A glutamate on a helix of the arginine repressor is the most distinctive residue of this site: in the starting model, both chains of an antibody Fv reach for it. Nearby, the target offers a largely nonpolar surface that includes a tryptophan.

Target sequence: MISLFKELLITAEGSGNIAVLRTPPGAAQFLASSIDQSGLEAILGTIAGDDTVMVISRDPAGGQELAASFLAWSTN

Starting antibody: VH: QVQLVQSGAEVKKPGASVKVSCKAFGYTFTDYYMHWVRQAPGQGLEWVGWIYPEDGQTKYAQKFQGRVTMTRDTSISTAYMELSRLRSDDTAVYYCARALDEEKLLWMAVWGQGTMVTVSS VL: DIQMTQSPSSVSASVGDRVTIACRASQDIFIGLNWYQQRPGKAPQLLIYAADNLQSGVPSRFSGSGSGTDFTLTINSLQPEDFATYYCQQTLVGPKTFGGGTKLEIK

Predicted complex (target, then binder):
Amino acid sequence: MISLFKELLITAEGSGNIAVLRTPPGAAQFLASSIDQSGLEAILGTIAGDDTVMVISRDPAGGQELAASFLAWSTN
Amino acid sequence: QVQLVQSGAEVKKPGASVKVSCKAFGYTFTDYYMHWVRQAPGQGLEWVGWIYPEDGQTKYAQKFQGRVTMTRDTSISTAYMELSRLRSDDTAVYYCARALDEEKLLWMAVWGQGTMVTVSS
Amino acid sequence: DIQMTQSPSSVSASVGDRVTIACRASQDIFIGLNWYQQRPGKAPQLLIYAADNLQSGVPSRFSGSGSGTDFTLTINSLQPEDFATYYCQQTLVGPKTFGGGTKLEIK
């Protein structure tokens, strides 16, 4: 999963319980599927478009925290 | 060059309040979460909470909810932690810690020197 | 809050030994786990972030491993300056709780 964040994550931003991830065109569903398969209890699920993933946090304010974690994982 | 400088030691009586300051140098203060962590003498680290200086959002550990207030003054790049209704078991060194340098990370890479708060009757 | 359990609470070892410290989370935190070193009388210092990434300036004898709920800090070829207390911390979401610490004593 870490390698996919390094390859595919362009940006991440939190808003309330949502982390919004940007990917190259056509890659969003692949990244989202990997996140869903991780089984993390902190994540309710994901919704993917073509270049955008919404990640839903169980914590009402967890969006920013997840976004920060994903960005850290993508940069080393 | 990135540095956090905290206010000096405090001695307080039970029931009082204390406000600890943490002044940031060498980076854009509003871009990084600021954490507060305490350590009672001879004990381990205890996370108190964080503040995001850009908008003032906070999160506190449940045990401090209702007694701690974290604020900031962005004009002087300074974060504050105020703890009220002090008890003797609040005696500890209080640290501020900034997230890692990049991308608004929540990880504590830069630490202040610590502020000793002593609560005694 | 996510609970972090460290073991052992203390360990004695000789210079040159390999030391392993364990940390367990009460729920799955993936790789949202940091390790800190605290020398006596000093502020803690970040050693490892995201389970296995060494912070800049940390000697290569330190390594982290694990994901999910079980994590390990390993020190290969223990040096005298490694005398310190080590803490894990969950960093995924919610309160960023610490483990209880492991005091490393060098004989």
């Amino acid at each position: 999963m870490i390698s996919l964040f390094k390859e595919l994550l362009i940006t991440a931003e939190g808003s309330g319980n949502i982390a919004v991830l940007r990917t190259p065109p056509g890659a969003a569903q692949f990244l989202a599927s990997s996140i869903d398969q991780s089984g993390l209890e902190a994540i309710l699920g994901t919704i993917a478009g073509d270049d955008t993933v919404m990640v839903i946090s169980r914590d009402p304010a967890g969006g920013q925290e997840l976004a920060a974690s994903f960005l850290a994982w993508s940069t080393n | 060059q990135v540095q956090l400088v905290q206010s000096g030691a405090e001695v307080k009586k039970p029931g009082a309040s204390v406000k600890v300051s943490c002044k940031a140098f060498g980076y854009t203060f509003t871009d990084y979460y600021m954490h507060w962590v305490r350590q009672a003498p001879g004990q381990g680290l205890e996370w108190v909470g964080w503040i995001y200086p850009e908008d003032g959002q906070t999160k506190y550990a449940q045990k401090f909810q209702g007694r701690v207030t974290m604020t900031r003054d962005t004009s002087i790049s300074t974060a504050y932690m105020e703890l009220s209704r002090l008890r003797s078991d609040d005696t500890a060194v209080y640290y501020c810690a900034r997230a890692l340098d990049e991308e608004k990370l929540l990880w504590m890479a830069v630490w202040g020197q610590g502020t000793m708060v002593t609560v005694s009757s | 809050d996510i609970q972090m359990t460290q073991s052992p609470s203390s360990v004695s070892a000789s210079v040159g030994d390999r030391v392993t410290i364990a940390c367990r989370a009460s729920q799955d935190i993936f790789i949202g786990l940091n390790w800190y070193q605290q020398r006596p009388g000093k502020a803690p210092q970040l050693l490892i972030y995201a389970a296995d990434n060494l912070q800049s300036g940390v000697p290569s004898r330190f390594s982290g491993s694990g994901s999910g709920t079980d994590f390990t800090l390993t020190i290969n070829s223990l040096q005298p300056e490694d005398f310190a207390t080590y803490y894990c911390q969950q960093t995924l979401v919610g309160p960023k709780t610490f483990g209880g610490g492991t005091k490393l004593e060098i004989k």

Both the structures and the changes in binding come from computer prediction, and nothing here has been measured in the lab. Residues are numbered sequentially along each chain, without an antibody numbering scheme, and antibody residues are marked heavy or light.

## Step 1: heavy Leu106Asp

Heavy Leu106, in CDR-H3, rests against target Glu65 and Ala68. Replacing it with aspartate is predicted to weaken binding, so leucine stays. The variant cannot be placed reliably on the target, but a likely problem is that it trades a nonpolar contact for a negative charge beside a glutamate.

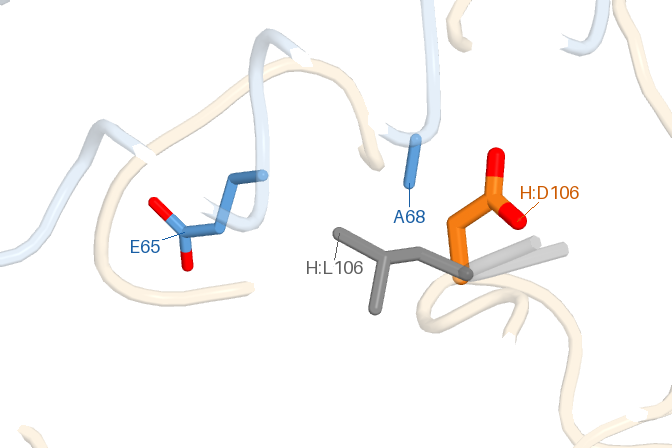
Heavy Leu106Asp near target Glu65 and Ala68, with the old side chain in gray, the new one in orange and target residues in blue. Each close-up shows one of several predicted models, with close polar atoms joined by dashes; the description keeps to bonds found in a majority of the models.

## Step 2: heavy Trp50Pro

In CDR-H2, heavy Trp50 donates a hydrogen bond to target Glu65. The proline variant ranks lower and is dropped. Its pose is uncertain, though proline cannot supply that hydrogen bond and may also distort the local backbone.

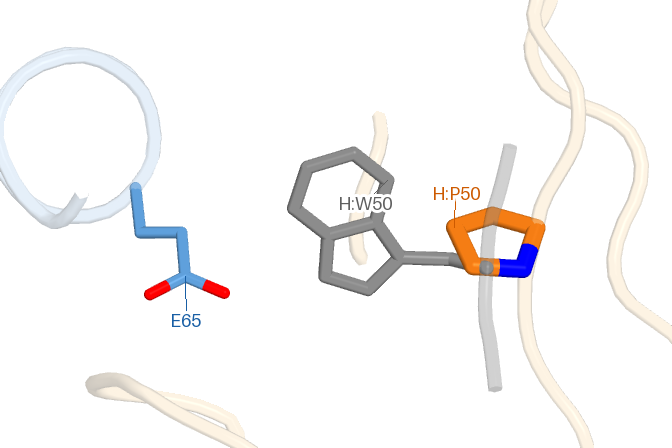
Heavy Trp50Pro beside target Glu65.

## Step 3: light Ile31Tyr

Light Ile31, in CDR-L1, lies against target Ile2 and Trp73. Tyrosine leaves predicted binding about the same, and isoleucine is retained. The ring keeps both contacts and the tyrosine hydrogen-bonds to the backbone of target Ile2, while light Phe30 picks up target Ser38. There seems to be room for an aromatic residue, although the added contacts bring no clear benefit.

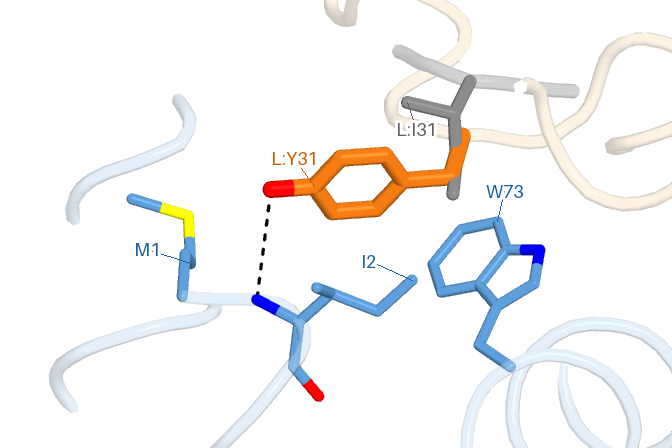
Light Ile31Tyr with target Met1, Ile2 and Trp73.

## Step 4: heavy Glu102Arg

This substitution reverses the charge of a CDR-H3 residue that has no consistent contact with the target. The variant ranks about level and is not adopted. Charge may matter little here, but the modelled complex is too uncertain to say much.

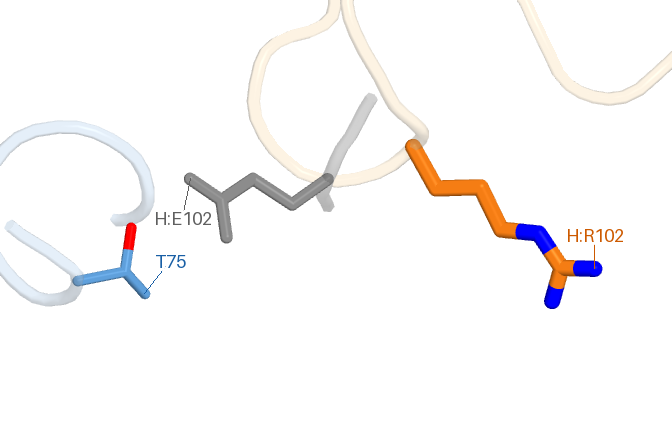
Heavy Glu102Arg with target Thr75.

## Step 5: light Ile31Lys

Lysine now replaces the light-chain isoleucine that touches target Ile2 and Trp73. The result is predicted to bind more weakly and is set aside. No dependable pose emerges. Since isoleucine and tyrosine both serve here, this nonpolar patch probably accepts different shapes more readily than a charge.

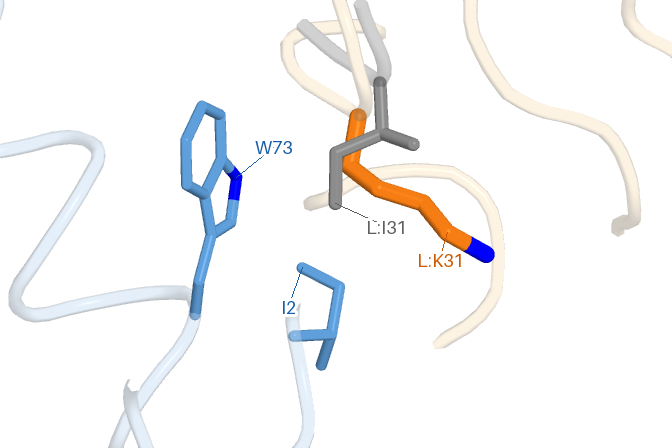
Light Ile31Lys beside target Ile2 and Trp73.

## Step 6: heavy Tyr52Asn + heavy Leu105Ile

Heavy Tyr52 in CDR-H2 only grazes target Gln64, and heavy Leu105 in CDR-H3 only grazes target Ala68. Together the substitutions rank higher, making this the best design so far. Neither new residue holds a steady contact with the target in this model, so the contacts do not explain the gain, and neither substitution can be credited alone.

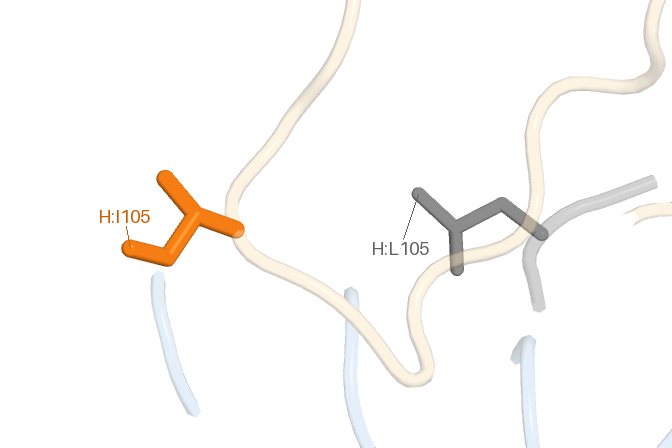
Heavy Leu105Ile, with the old binder laid onto the new pose and no target residue close enough to draw.

## Step 7: heavy Glu102Ile + light Gly94Tyr

Heavy Glu102 still has no regular partner, while light Gly94 in CDR-L3 hydrogen-bonds through its backbone to target Glu65. This pair is predicted to weaken binding greatly and is discarded. The new contacts cannot be read with confidence. Tyrosine might crowd the interface or disturb a backbone shape that needs glycine, but the heavy-chain substitution could contribute too.

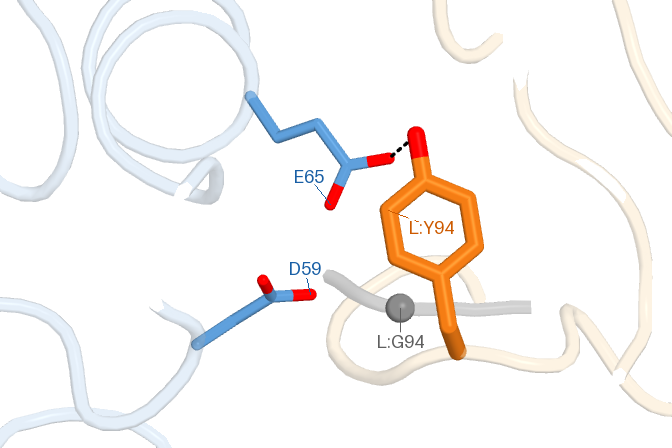
Light Gly94Tyr with target Asp59 and Glu65.

## Step 8: light Leu92Tyr

In the best design so far, light Leu92 of CDR-L3 sits against target Ala42 and Trp73. With tyrosine the design ranks far lower, so leucine remains. The antibody has no well-defined placement, and a plausible reading is that the longer, rigid side chain does not fit the space leucine occupies.

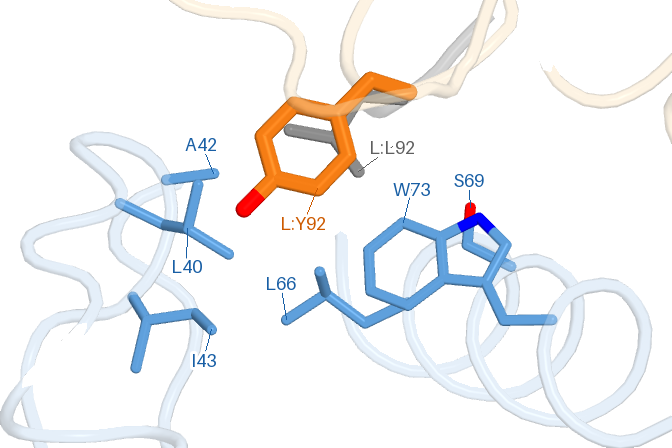
Light Leu92Tyr among target Leu40, Ala42, Leu66, Ser69 and Trp73.

## Step 9: heavy Glu103Asp

Heavy Glu103, in CDR-H3, leans on target Leu71. Shortening it to aspartate makes little difference to predicted binding, and the substitution is not kept. Aspartate loses that contact and just brushes target Ala68, which suggests that the glutamate's packing contributes little.

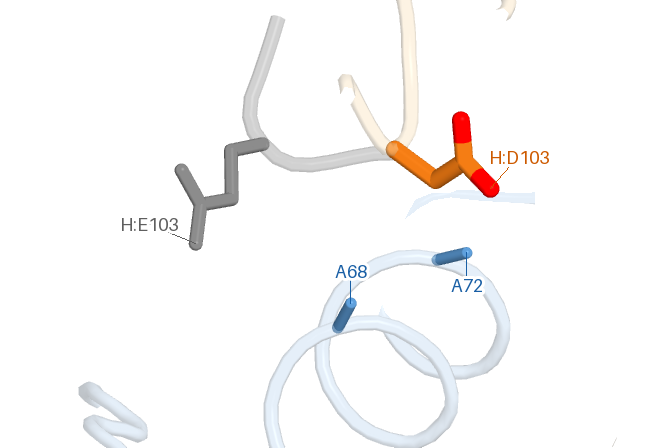
Heavy Glu103Asp near target Ala68 and Ala72, with the old binder laid onto the new pose.

## Step 10: light Asp28Trp + light Val93Trp

Light Asp28 in CDR-L1 contacts target Leu40, and light Val93 in CDR-L3 nestles against target Ala42 and Leu66. The double tryptophan variant is predicted to bind much more weakly, and both original residues stay. It gives no trustworthy pose. Excess bulk in place of valine could be responsible, as could the loss of aspartate, and this step cannot separate them.

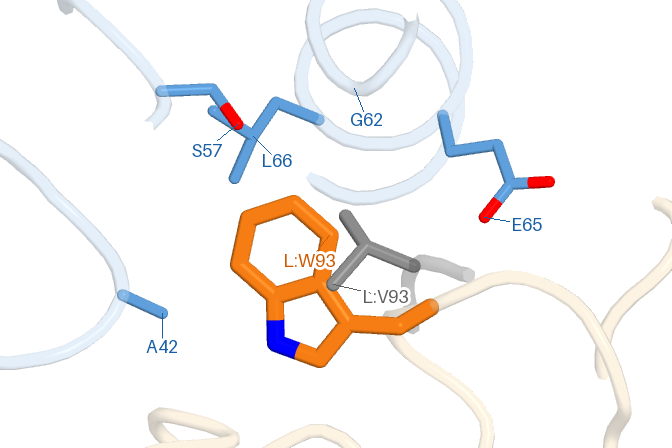
Light Val93Trp with target Ala42, Ser57, Gly62, Glu65 and Leu66.

## Step 11: heavy Glu103Tyr + heavy Lys104Leu

Of these CDR-H3 neighbours, heavy Glu103 touches target Leu71 and heavy Lys104 makes no lasting contact. Substituting both is predicted to strengthen binding, and the pair is carried forward.

Heavy Tyr103 keeps the contact with target Leu71, and heavy Leu104 settles onto target Leu71 and Ala72. Elsewhere, heavy Trp50 gains packing against target Glu65, and light Leu92 exchanges target Trp73 for Leu40. Uncharged, more hydrophobic side chains probably suit this nonpolar stretch of helix, though the gain belongs to the pair.

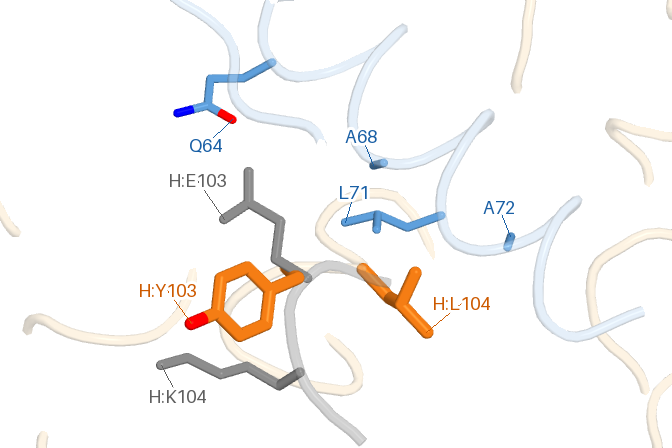
Heavy Glu103Tyr + heavy Lys104Leu with target Gln64, Ala68, Leu71 and Ala72.

## Step 12: heavy Lys59Asn

Heavy Lys59, in CDR-H2, forms salt bridges with target Asp59 and Glu65 and also lies against the latter. Asparagine ranks lower, so lysine stays. The amide hydrogen-bonds to target Glu65, but the salt bridges are gone, which is the likely cost.

Other contacts shift as well. Light Val93 regains target Leu66 and light Gly94 its backbone hydrogen bond to target Glu65, while heavy Trp50 and light Leu92 lose the packing they gained in step 11.

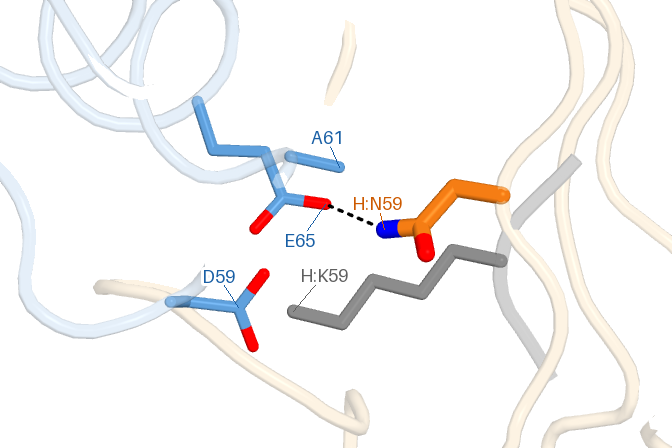
Heavy Lys59Asn with target Asp59, Ala61 and Glu65.

## Step 13: light Asp28Ala

At this point light Asp28 only skims target Leu40. Alanine is predicted to weaken binding sharply and is rejected. No reliable pose results, and so faint a contact does not explain the loss. The aspartate may help shape CDR-L1, which would also fit step 10, but that is conjecture.

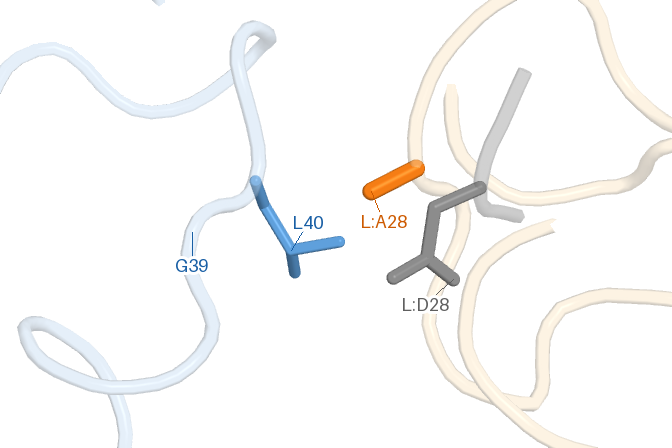
Light Asp28Ala beside target Gly39 and Leu40.

## Step 14: heavy Ile105Arg

Heavy Ile105, introduced in step 6, now presses against target Gln64 and Glu65. Arginine ranks far lower, leaving isoleucine in place. The variant's contacts are uncertain. Although a positive charge looks attractive near glutamate, this spot may lack room for a side chain much longer than leucine or isoleucine.

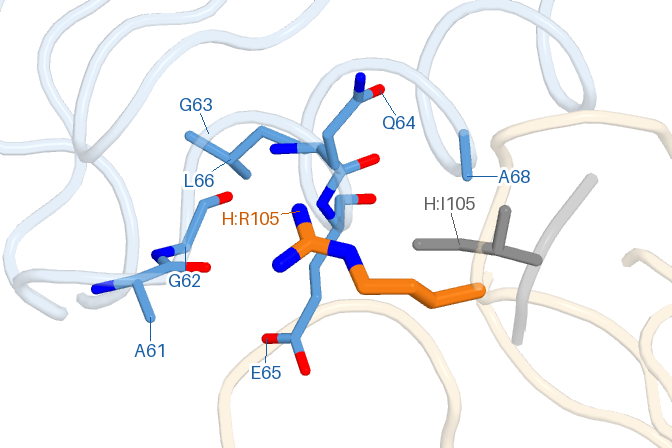
Heavy Ile105Arg near target Ala61, Gln64, Glu65 and Ala68, with the variant laid onto the earlier design's pose.

## Step 15: light Phe30Met

Light Phe30, in CDR-L1, covers target Met1, Ile2, Leu40 and Trp73. Predicted binding is essentially unchanged with methionine, and phenylalanine is kept. Methionine reaches the same residues, so hydrophobic bulk seems to matter more than aromaticity. Meanwhile heavy Tyr33 gains packing with target Gln64, as does heavy Lys59 with target Asp59, and light Leu92 loses target Leu40.

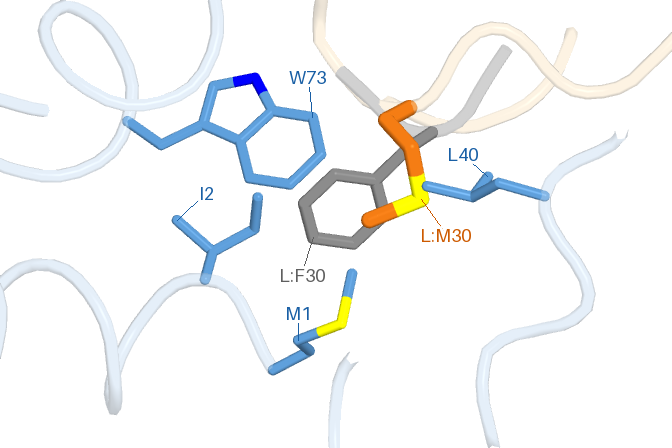
Light Phe30Met with target Met1, Ile2, Leu40 and Trp73.

## Step 16: light Gly32Asn

Light Gly32, also in CDR-L1, has no stable contact with the target. The asparagine variant is predicted to bind much more tightly and becomes the best design so far. The new residue hydrogen-bonds to target Ser69 and Trp73. Its short amide probably helps by reaching polar groups that glycine leaves unengaged, right beside the hydrophobic contacts of the same loop.

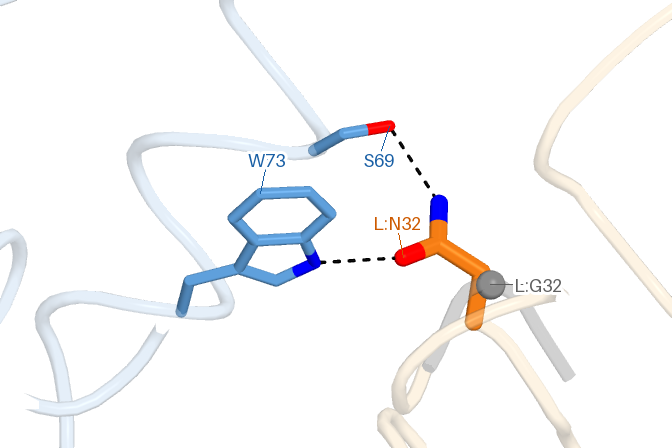
Light Gly32Asn with target Ser69 and Trp73.

## What this target wants from a binder

The best design overall carries heavy Tyr52Asn + heavy Glu103Tyr + heavy Lys104Leu + heavy Leu105Ile + light Gly32Asn. It ranks far higher than the starting antibody, and its interface is predicted with confidence.

Final antibody: VH: QVQLVQSGAEVKKPGASVKVSCKAFGYTFTDYYMHWVRQAPGQGLEWVGWINPEDGQTKYAQKFQGRVTMTRDTSISTAYMELSRLRSDDTAVYYCARALDEYLILWMAVWGQGTMVTVSS VL: DIQMTQSPSSVSASVGDRVTIACRASQDIFINLNWYQQRPGKAPQLLIYAADNLQSGVPSRFSGSGSGTDFTLTINSLQPEDFATYYCQQTLVGPKTFGGGTKLEIK

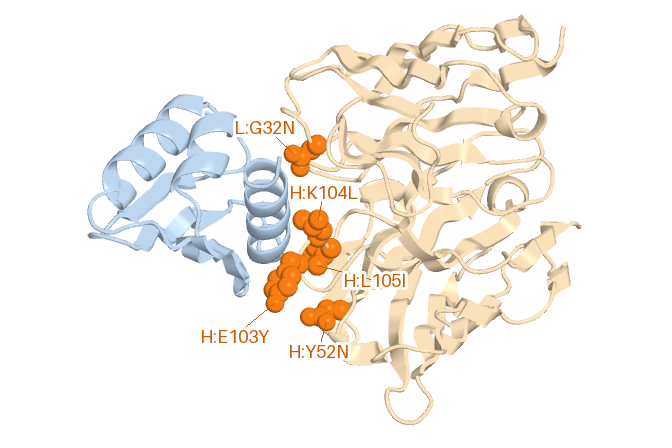
The whole final complex, with the target in pale blue, the binder in pale orange and the side chains that differ from the start as orange spheres.

Around target Glu65, the predictions favor positive charge and hydrogen-bond donors at particular positions. Heavy Lys59 and light Lys96 form salt bridges to it, with heavy Lys59 also reaching target Asp59, and heavy Trp50 supplies a hydrogen bond. Aliphatic heavy Ile105 and Leu106 pack alongside, while heavy Tyr33 and Gln57 meet target Gln64 and Ala61, respectively.

On the nonpolar surfaces, the models favor hydrophobic or aromatic side chains. Heavy Tyr103, Leu104 and Trp107 together cover target Ala68, Leu71 and Ala72, and light Phe30, Ile31 and Leu92 cover the patch formed by target Met1, Ile2, Leu40 and Trp73. Next to that patch, a small polar residue, light Asn32, gives the clearest predicted gain from a single substitution.

The predictions argue against aspartate at heavy 106, arginine at heavy 105, lysine at light 31, proline at heavy 50 and tyrosine at light 92. Large aromatics at light 93 and 94 are also suspect, though each appears only in a paired substitution. Finally, they favor keeping the charge of heavy Lys59, and keeping light Asp28 even though it makes little contact with the target.